The target is the extradiol ring-cleavage dioxygenase LigAB LigA subunit domain-containing protein from Burkholderiaceae.

Target sequence: MAASLDDMALSDEERGKLKALGVSTPFALLSMRRASTEAFDAHIGSARADTIAAQAETLLTDEERDRLSRPAPRLGSLGARLPRKPK

Starting nanobody, numbered sequentially along the chain: QVQLQESGGGLVQAGGSLRLSCAASEHDGPLLVSGWFRQAPGKEREFVAAIYSFGGSTYYADSVKGRFTISRDNAKRTQYLQMSSLKPEDTAVYYCAADDWVGRPDDPDDYRYWGQGTQVTVSS

The two are predicted to dock like this:
């Protein structure tokens, strides 16, 4: 069974910030942070971002951990376009 | 877990328009990325368009830029592909896809959930 944000120690403000990004699971949280680290940390709170991510990592299934071990493109700023194929 | 249901396909004359819809089930909450792919007979599945839940960022294959528009209705958990200026080469089965994985929007391996497909046929 996949974990939810309810399994994490988050403030109401932090839960609201994650909802605004469409993040509803630890896996989605880590996926987004990897893709756009600076923007994610600025959005959620730089002082809390590492702690929140560490919590999420403890809640991953083996399948989710394996997926996150694969290379992934970075998005830069939240909502930035991904590059097309390299030229 | 998540179930995707396409609708809106059909037969249309070249130059015409169609609007495809893809509704997601409510089982797993919001999905972070939604996309459309298509596959013509004897060809590989190709990327068409994608939209992220955050920021509204959209991505399009070069072959459809300016003619197709992807959008999302968050309240209905539905994404749309508005197709205009259709050409016979747009004939294909169109698949919607989605995931919580923030990966490459144009890589089908980065999407776990897929619809069954809807046929779009553009006659000349």
């Amino acid at each position: 069974m996949a974990a939810s944000l309810d399994d994490m120690a988050l403030s109401d403000e932090e839960r609201g910030k994650l909802k605004a990004l469409g993040v509803s699971t630890p896996f989605a949280l880590l996926s987004m942070r990897r893709a756009s680290t600076e923007a994610f940390d600025a959005h959620i709170g730089s002082a809390r971002a590492d702690t929140i991510a560490a919590q999420a990592e403890t809640l991953l299934t083996d399948e989710e951990r394996d997926r996150l071990s694969r290379p992934a493109p970075r998005l830069g700023s939240l909502g930035a376009r991904l590059p097309r194929k390299p030229k | 877990q998540v179930q995707l249901q396409e609708s809106g396909g059909g037969l249309v004359q070249a130059g015409g328009s169609l609007r495809l819809s893809c509704a997601a089930s409510e089982h797993d909450g919001p999905l972070l990325v939604s996309g459309w792919f298509r596959q013509a007979p004897g060809k590989e599945r190709e990327f068409v368009a994608a939209i992220y839940s955050f920021g509204g960022s959209t991505y399009y294959a070069d072959s459809v830029k300016g003619r197709f528009t992807i959008s999302r209705d968050n309240a209905k958990r539905t994404q749309y592909l508005q197709m205009s200026s259709l050409k016979p080469e747009d004939t294909a089965v169109y698949y919607c896809a989605a995931d919580d994985w923030v990966g490459r929007p144009d890589d089908p391996d980065d999407y776990r959930y897929w619809g069954q497909g809807t046929q779009v046929t553009v006659s000349s």

All structures and binding effects described here are computed, not measured.

The first variant carries R112Q, in the binder's CDR3, and predicted binding moves downward. Binder R112 rests against target F27 and R67, despite sharing the latter's positive charge. Glutamine removes that repulsion, but the variant has no reliable modelled pose, which suggests that the arginine's packing outweighs its electrostatic cost. The starting design remains the incumbent.

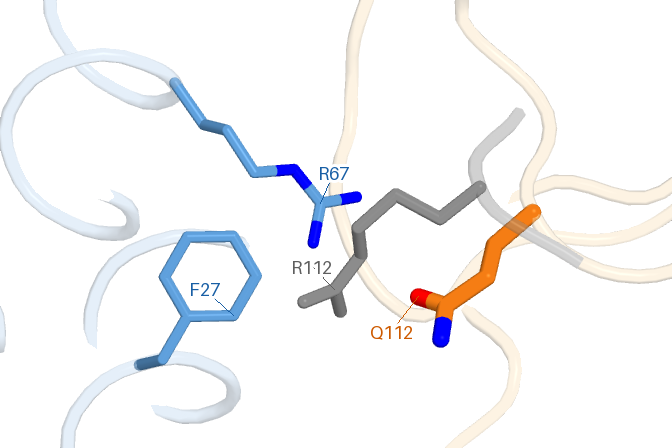
R112Q beside target F27 and R67, with the old side chain in gray, the new one in orange and target residues in blue. In every panel, a dashed line is a polar contact in that particular model; the text goes by what most predictions agree on, which may be fewer bonds.

For the F54L+Y59G variant, predicted binding strength stays about the same. In CDR2, binder F54 lies against target L21, M32, L75 and L78. As the pose shifts, leucine keeps the first two and reaches target S36, A39 and F40. Glycine gives up the packing and backbone hydrogen bond that binder Y59 makes with target L82. New contacts from binder F47 and Y52 may offset the losses, but the incumbent stays.

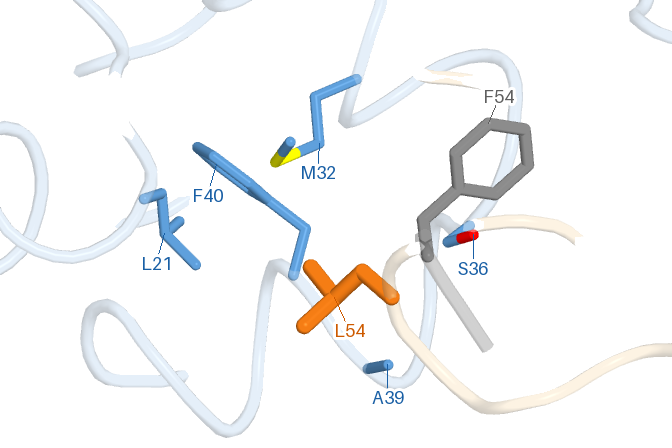
F54L among target L21, M32, S36, A39 and F40, with the old binder laid onto the new pose.

With D100V+W101E+R112E introduced, predicted affinity falls steeply. In the incumbent, binder D100 touches target F27 and A28, while binder W101 spreads across target F27, R67, L68 and A72. Glutamates might seem suitable partners for target R67, yet no credible complex emerges. Losing the broad aromatic face is a plausible cause, though the three edits cannot be separated.

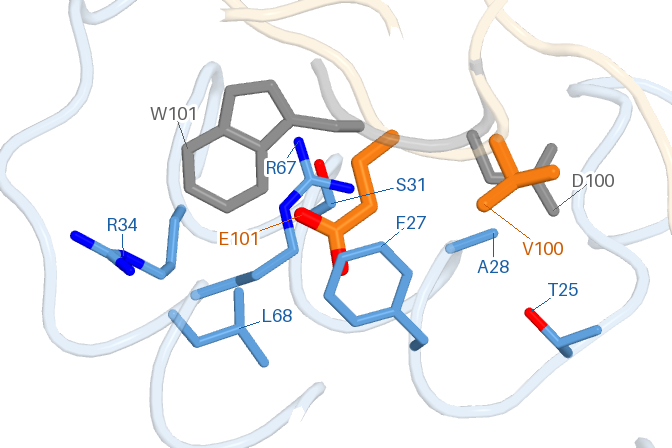
W101E and D100V laid onto the earlier pose, near target F27, A28, R67 and L68.

Grafting Y52V+S53I+R112I onto the incumbent loosens its predicted grip. Binder Y52 leans on target L75, and binder S53 hydrogen-bonds to the backbone of target L21. The branched replacements offer neither a ring nor a hydroxyl, and binder R112 is lost again. Any of these changes could matter, and the new side chains cannot be placed with confidence.

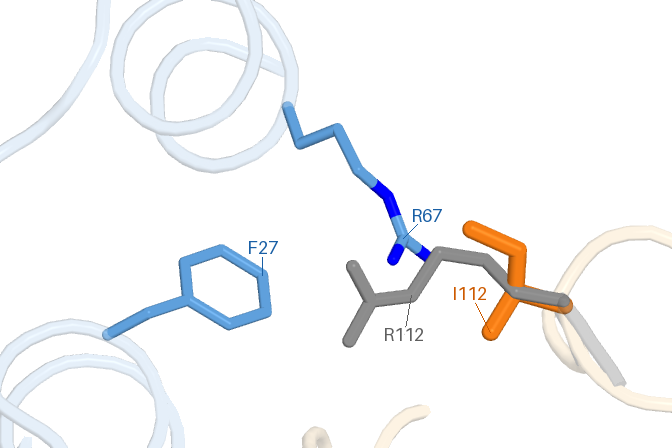
R112I laid onto the earlier pose, beside target F27 and R67.

When G103D+D109N+R112Y is introduced, the modelled complex is far weaker. Binder G103 only grazes target P73 and L82, and binder D109 hardly meets target R67, so R112 is the only edited residue with substantial contacts to lose. The variant's pose is uncertain, but aspartate may also strain a loop that relies on glycine's flexibility.

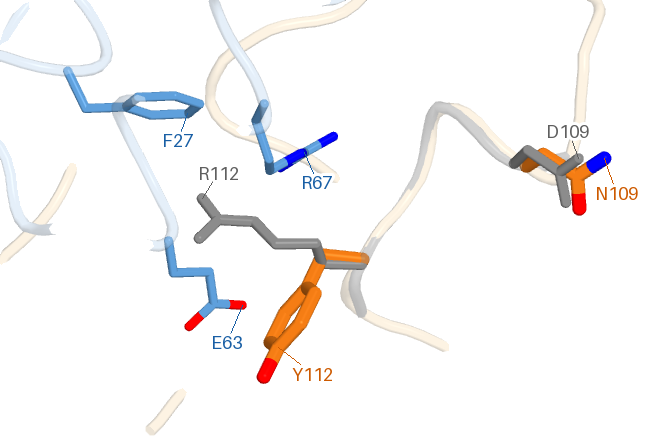
R112Y and D109N laid onto the earlier pose, near target F27, E63 and R67.

The next variant carries G29S+W101Y+R104Y, and predicted binding moves upward. Binder Y101 keeps the tryptophan's packing on target F27, R67 and L68, and adds hydrogen bonds to target R34 and the backbone of R67. Where binder R104 rests only on target P73, tyrosine lies along target A72, P73 and the stretch from P83 to P86. An aromatic ring suits prolines, and removing a positive charge probably eases the approach to target R84 and K85.

Binder D106 and D107 also gain a hydrogen bond and a salt bridge, respectively, with target K85, although a few packing contacts elsewhere lapse. Binder S29, like the glycine before it, just brushes target S24. The contacts point to the tyrosines, but no edit is isolated, and all three pass into the new incumbent.

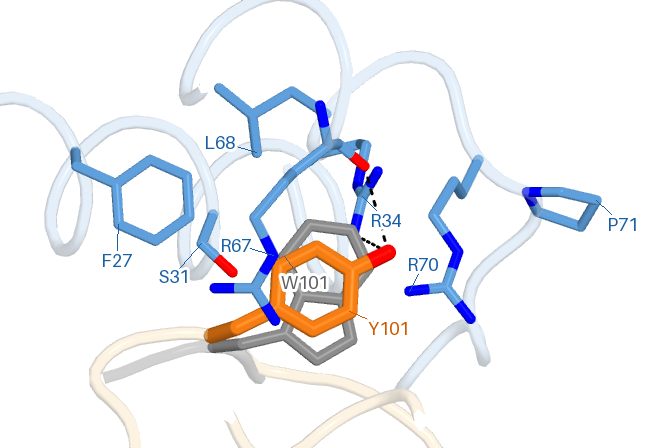
W101Y among target F27, R34, R67 and L68.

For the Y101L+Y104V variant, predicted binding strength shrinks sharply. Both binder tyrosines give way to smaller aliphatic residues, and no dependable pose remains. Leucine has no hydroxyl to offer target R34 or the backbone of R67, and valine is probably too short to span target P73 and P86. Hydrophobicity alone seems insufficient at one or both positions.

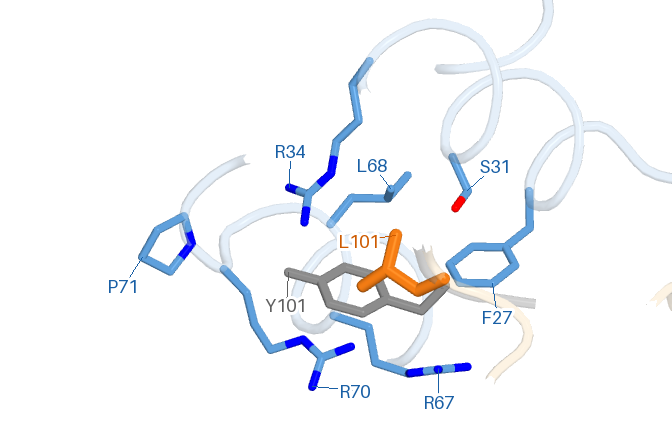
Y101L among target F27, R34, R67 and L68.

With Y59D introduced, predicted affinity rises. Binder Y59 lies against target R81 and L82 and hydrogen-bonds to the backbone of L82. Aspartate retains the L82 packing and forms a salt bridge with target R84, a reasonable match for this basic segment. Nearby, binder S57 gains a hydrogen bond to the backbone of target A80, while binder T58 loses one to target R81. This variant becomes the incumbent.

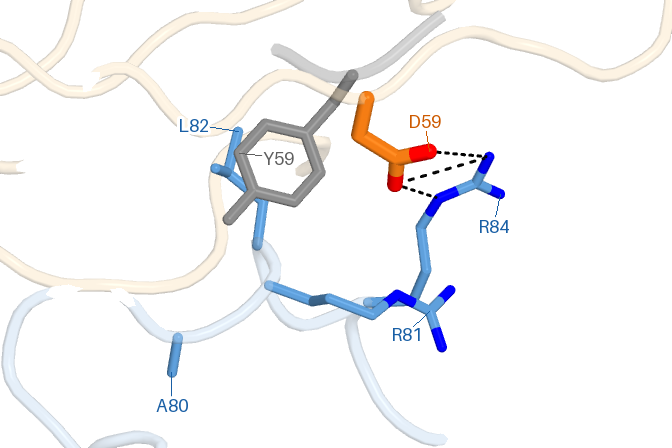
Y59D beside target A80, R81, L82 and R84.

Grafting Y104H onto the incumbent greatly loosens its predicted grip. Binder Y104 covers target P73 and P83 through P86, whereas the histidine variant finds no convincing pose. This single edit shows that the position matters in its own right. The smaller, more polar ring presumably cannot supply the same surface against the target's prolines.

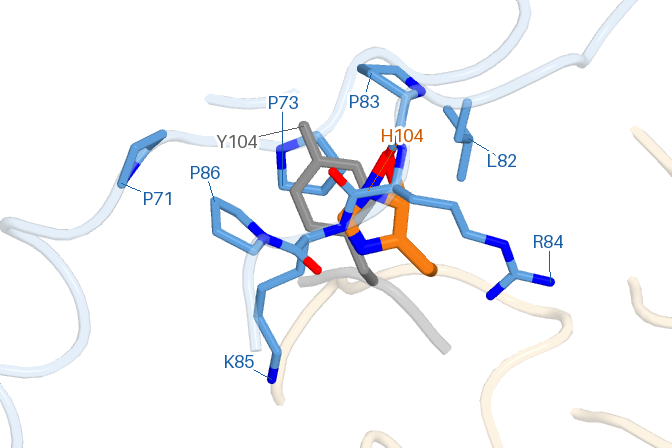
Y104H near target P73, P83, R84, K85 and P86.

When P30R+D59Y is introduced, the modelled complex is tighter, and the variant becomes the incumbent. In CDR1, binder P30 scarcely reaches target S24, whereas arginine settles against target T25. The restored binder Y59 trades the salt bridge for its earlier contacts with target R81 and L82. Binder T58 regains its backbone hydrogen bond, and binder R112 gains a salt bridge with target E64.

This design differs from the G29S+W101Y+R104Y variant only by P30R, so the arginine appears beneficial. It does not follow that tyrosine is better than aspartate at position 59.

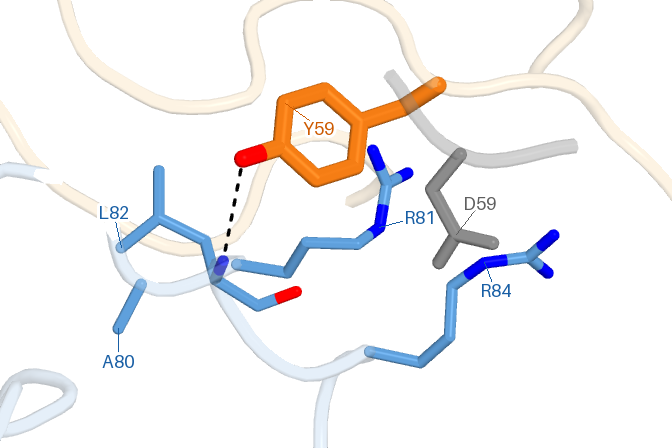
D59Y beside target A80, R81, L82 and R84.

Under F54K+Y59K+D106A, predicted binding moves steeply downward. The edits remove binder F54 from target M32, binder Y59 from target R81 and L82, and binder D106 from target R84 and K85. No trustworthy pose shows what replaces those contacts. Adding two lysines while removing an acid probably suits the basic target segment poorly, quite apart from the loss of two rings.

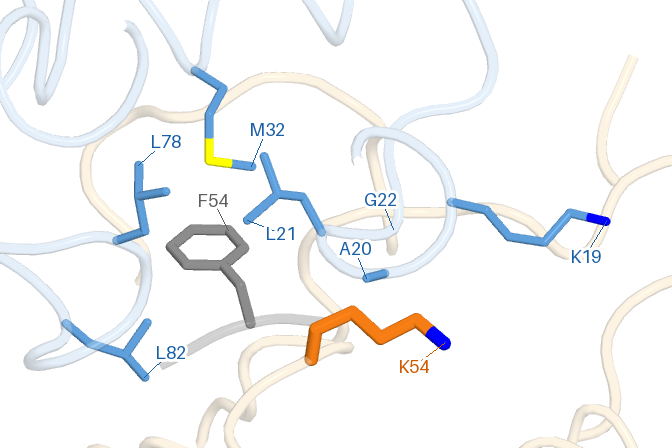
F54K near target L21, M32, L78 and L82.

For the S53K+G103V+Y104W variant, predicted binding strength drops greatly. Lysine replaces the binder serine that bonds to the backbone of target L21, while valine and tryptophan add bulk where CDR3 meets target P73. Crowding is a reasonable guess, but with three edits and an unresolved pose, the tryptophan cannot be singled out.

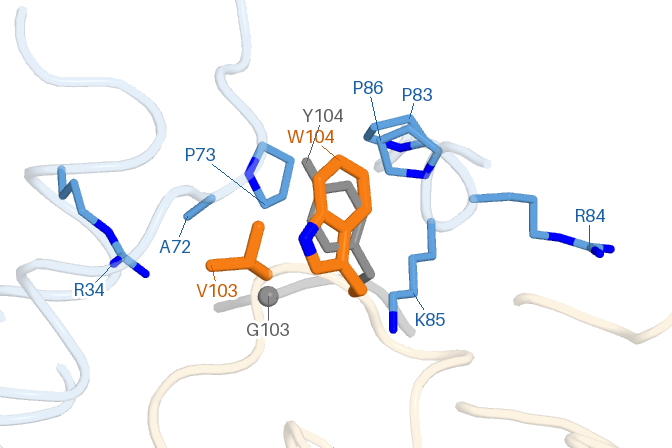
Y104W and G103V laid onto the earlier pose, near target A72, P73 and P83 through P86.

With S53L+Y59F+G103S introduced, predicted affinity falls a long way, leaving no well-defined pose. Phenylalanine preserves the ring that binder Y59 presents to target R81 and L82, but lacks its hydroxyl. Leucine likewise removes the hydroxyl of binder S53. Hydrogen bonds to the target backbone may therefore be lost at both sites, and replacing binder G103 may add a separate penalty.

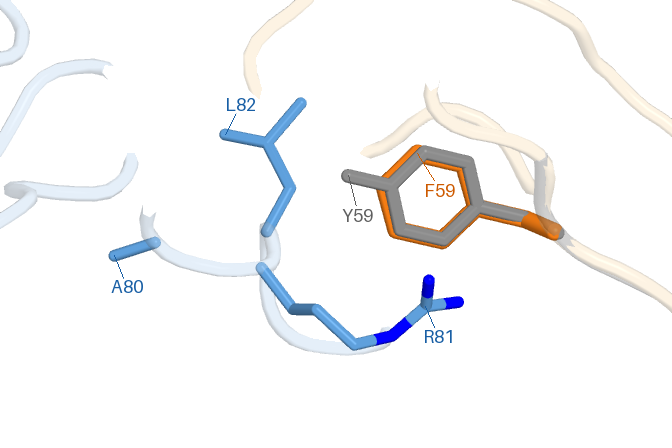
Y59F laid onto the earlier pose, beside target A80, R81 and L82.

Grafting G103L alone onto the incumbent severely loosens its predicted grip. The glancing contacts of binder G103 with target P73 and L82 do not explain this, and the leucine has no reliable placement. The loop probably needs either a backbone conformation that favors glycine or the room left by an absent side chain. Either reading fits the earlier variants with aspartate, valine or serine here.

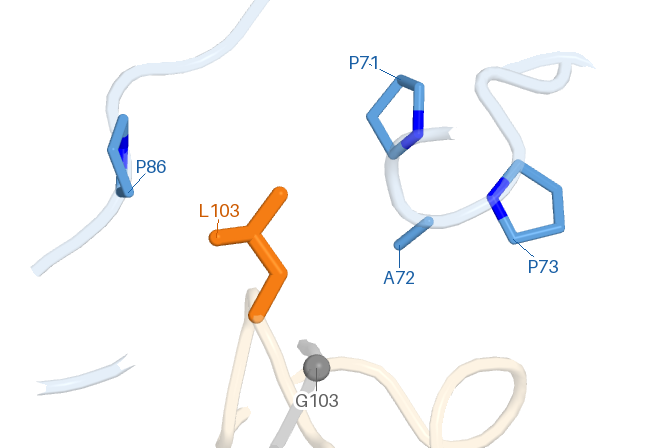
G103L near target P71, A72, P73 and P86.

When F54S+D100S+Y111S is introduced, the modelled complex is much weaker and its geometry uncertain. Binder F54 contacts target M32, binder D100 hydrogen-bonds to target T25 and touches A28, and binder Y111 only skims target R67. The serines may leave too little contact surface or too little support for CDR3, but their individual effects are unknown.

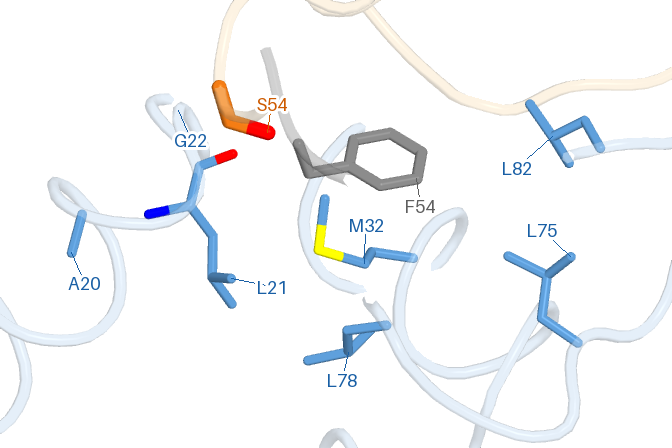
F54S laid onto the earlier pose, near target L21, M32, L75 and L78.

Under L32F+G103R, predicted binding moves sharply downward. Binder L32 fits against A28 and M32 on a target helix, where phenylalanine may be too large. No clear pose tests that idea, and since G103L alone is so costly, losing the binder's glycine could be explanation enough.

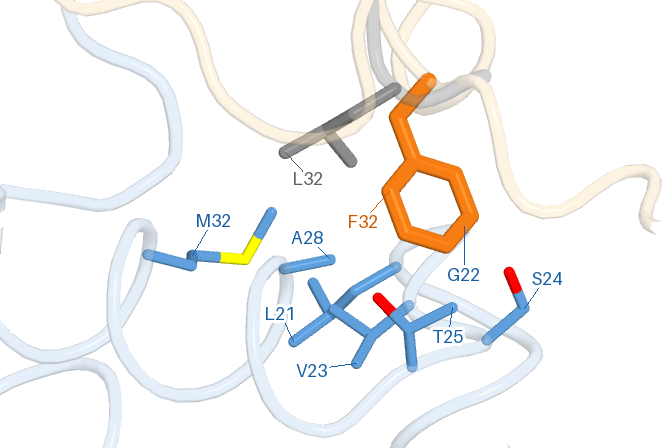
L32F laid onto the earlier pose, near target G22, V23, A28 and M32.

The best design overall carries G29S+P30R+W101Y+R104Y. It is predicted to bind far better than the starting nanobody, with moderate confidence in the modelled interface.

Final sequence: QVQLQESGGGLVQAGGSLRLSCAASEHDSRLLVSGWFRQAPGKEREFVAAIYSFGGSTYYADSVKGRFTISRDNAKRTQYLQMSSLKPEDTAVYYCAADDYVGYPDDPDDYRYWGQGTQVTVSS

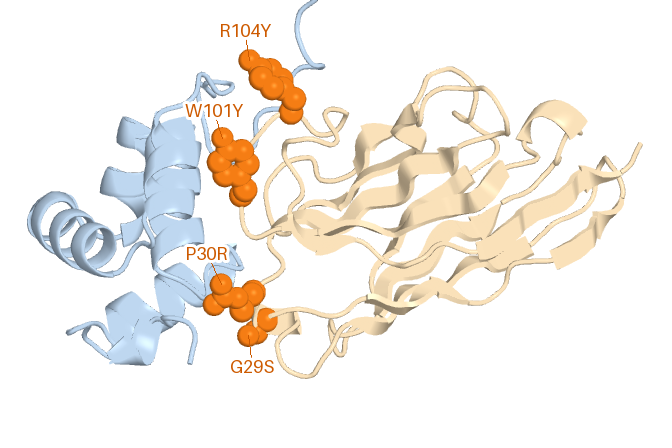
The whole final complex, with the target in pale blue, the binder in pale orange and the side chains that differ from the start as orange spheres.

The predictions favor a binder whose CDR3 carries tyrosines at positions 101 and 104. The first combines packing on target F27 and L68 with hydrogen bonds to target R34 and R67, and the second covers the prolines of the target's loop. Between them, binder V102 sits against target S31, M32 and A35, and position 103 is best left as glycine. Binder D99, D107 and R112 supply salt bridges to target R67, K85 and E64, respectively.

Outside CDR3, the predictions favor arginine at binder position 30, and the best design retains hydrophobic residues at 32 and 54 against target M32, with a hydrogen-bonding serine at 53. Binder position 59 is more adaptable, engaging the target's basic segment through either tyrosine or aspartate. The computed outcomes argue against replacing binder G103 or shrinking the CDR3 tyrosines, and against giving up R112. More tentatively, they discourage bulky residues at binder position 53 and added positive charge facing target R81, R84 and K85.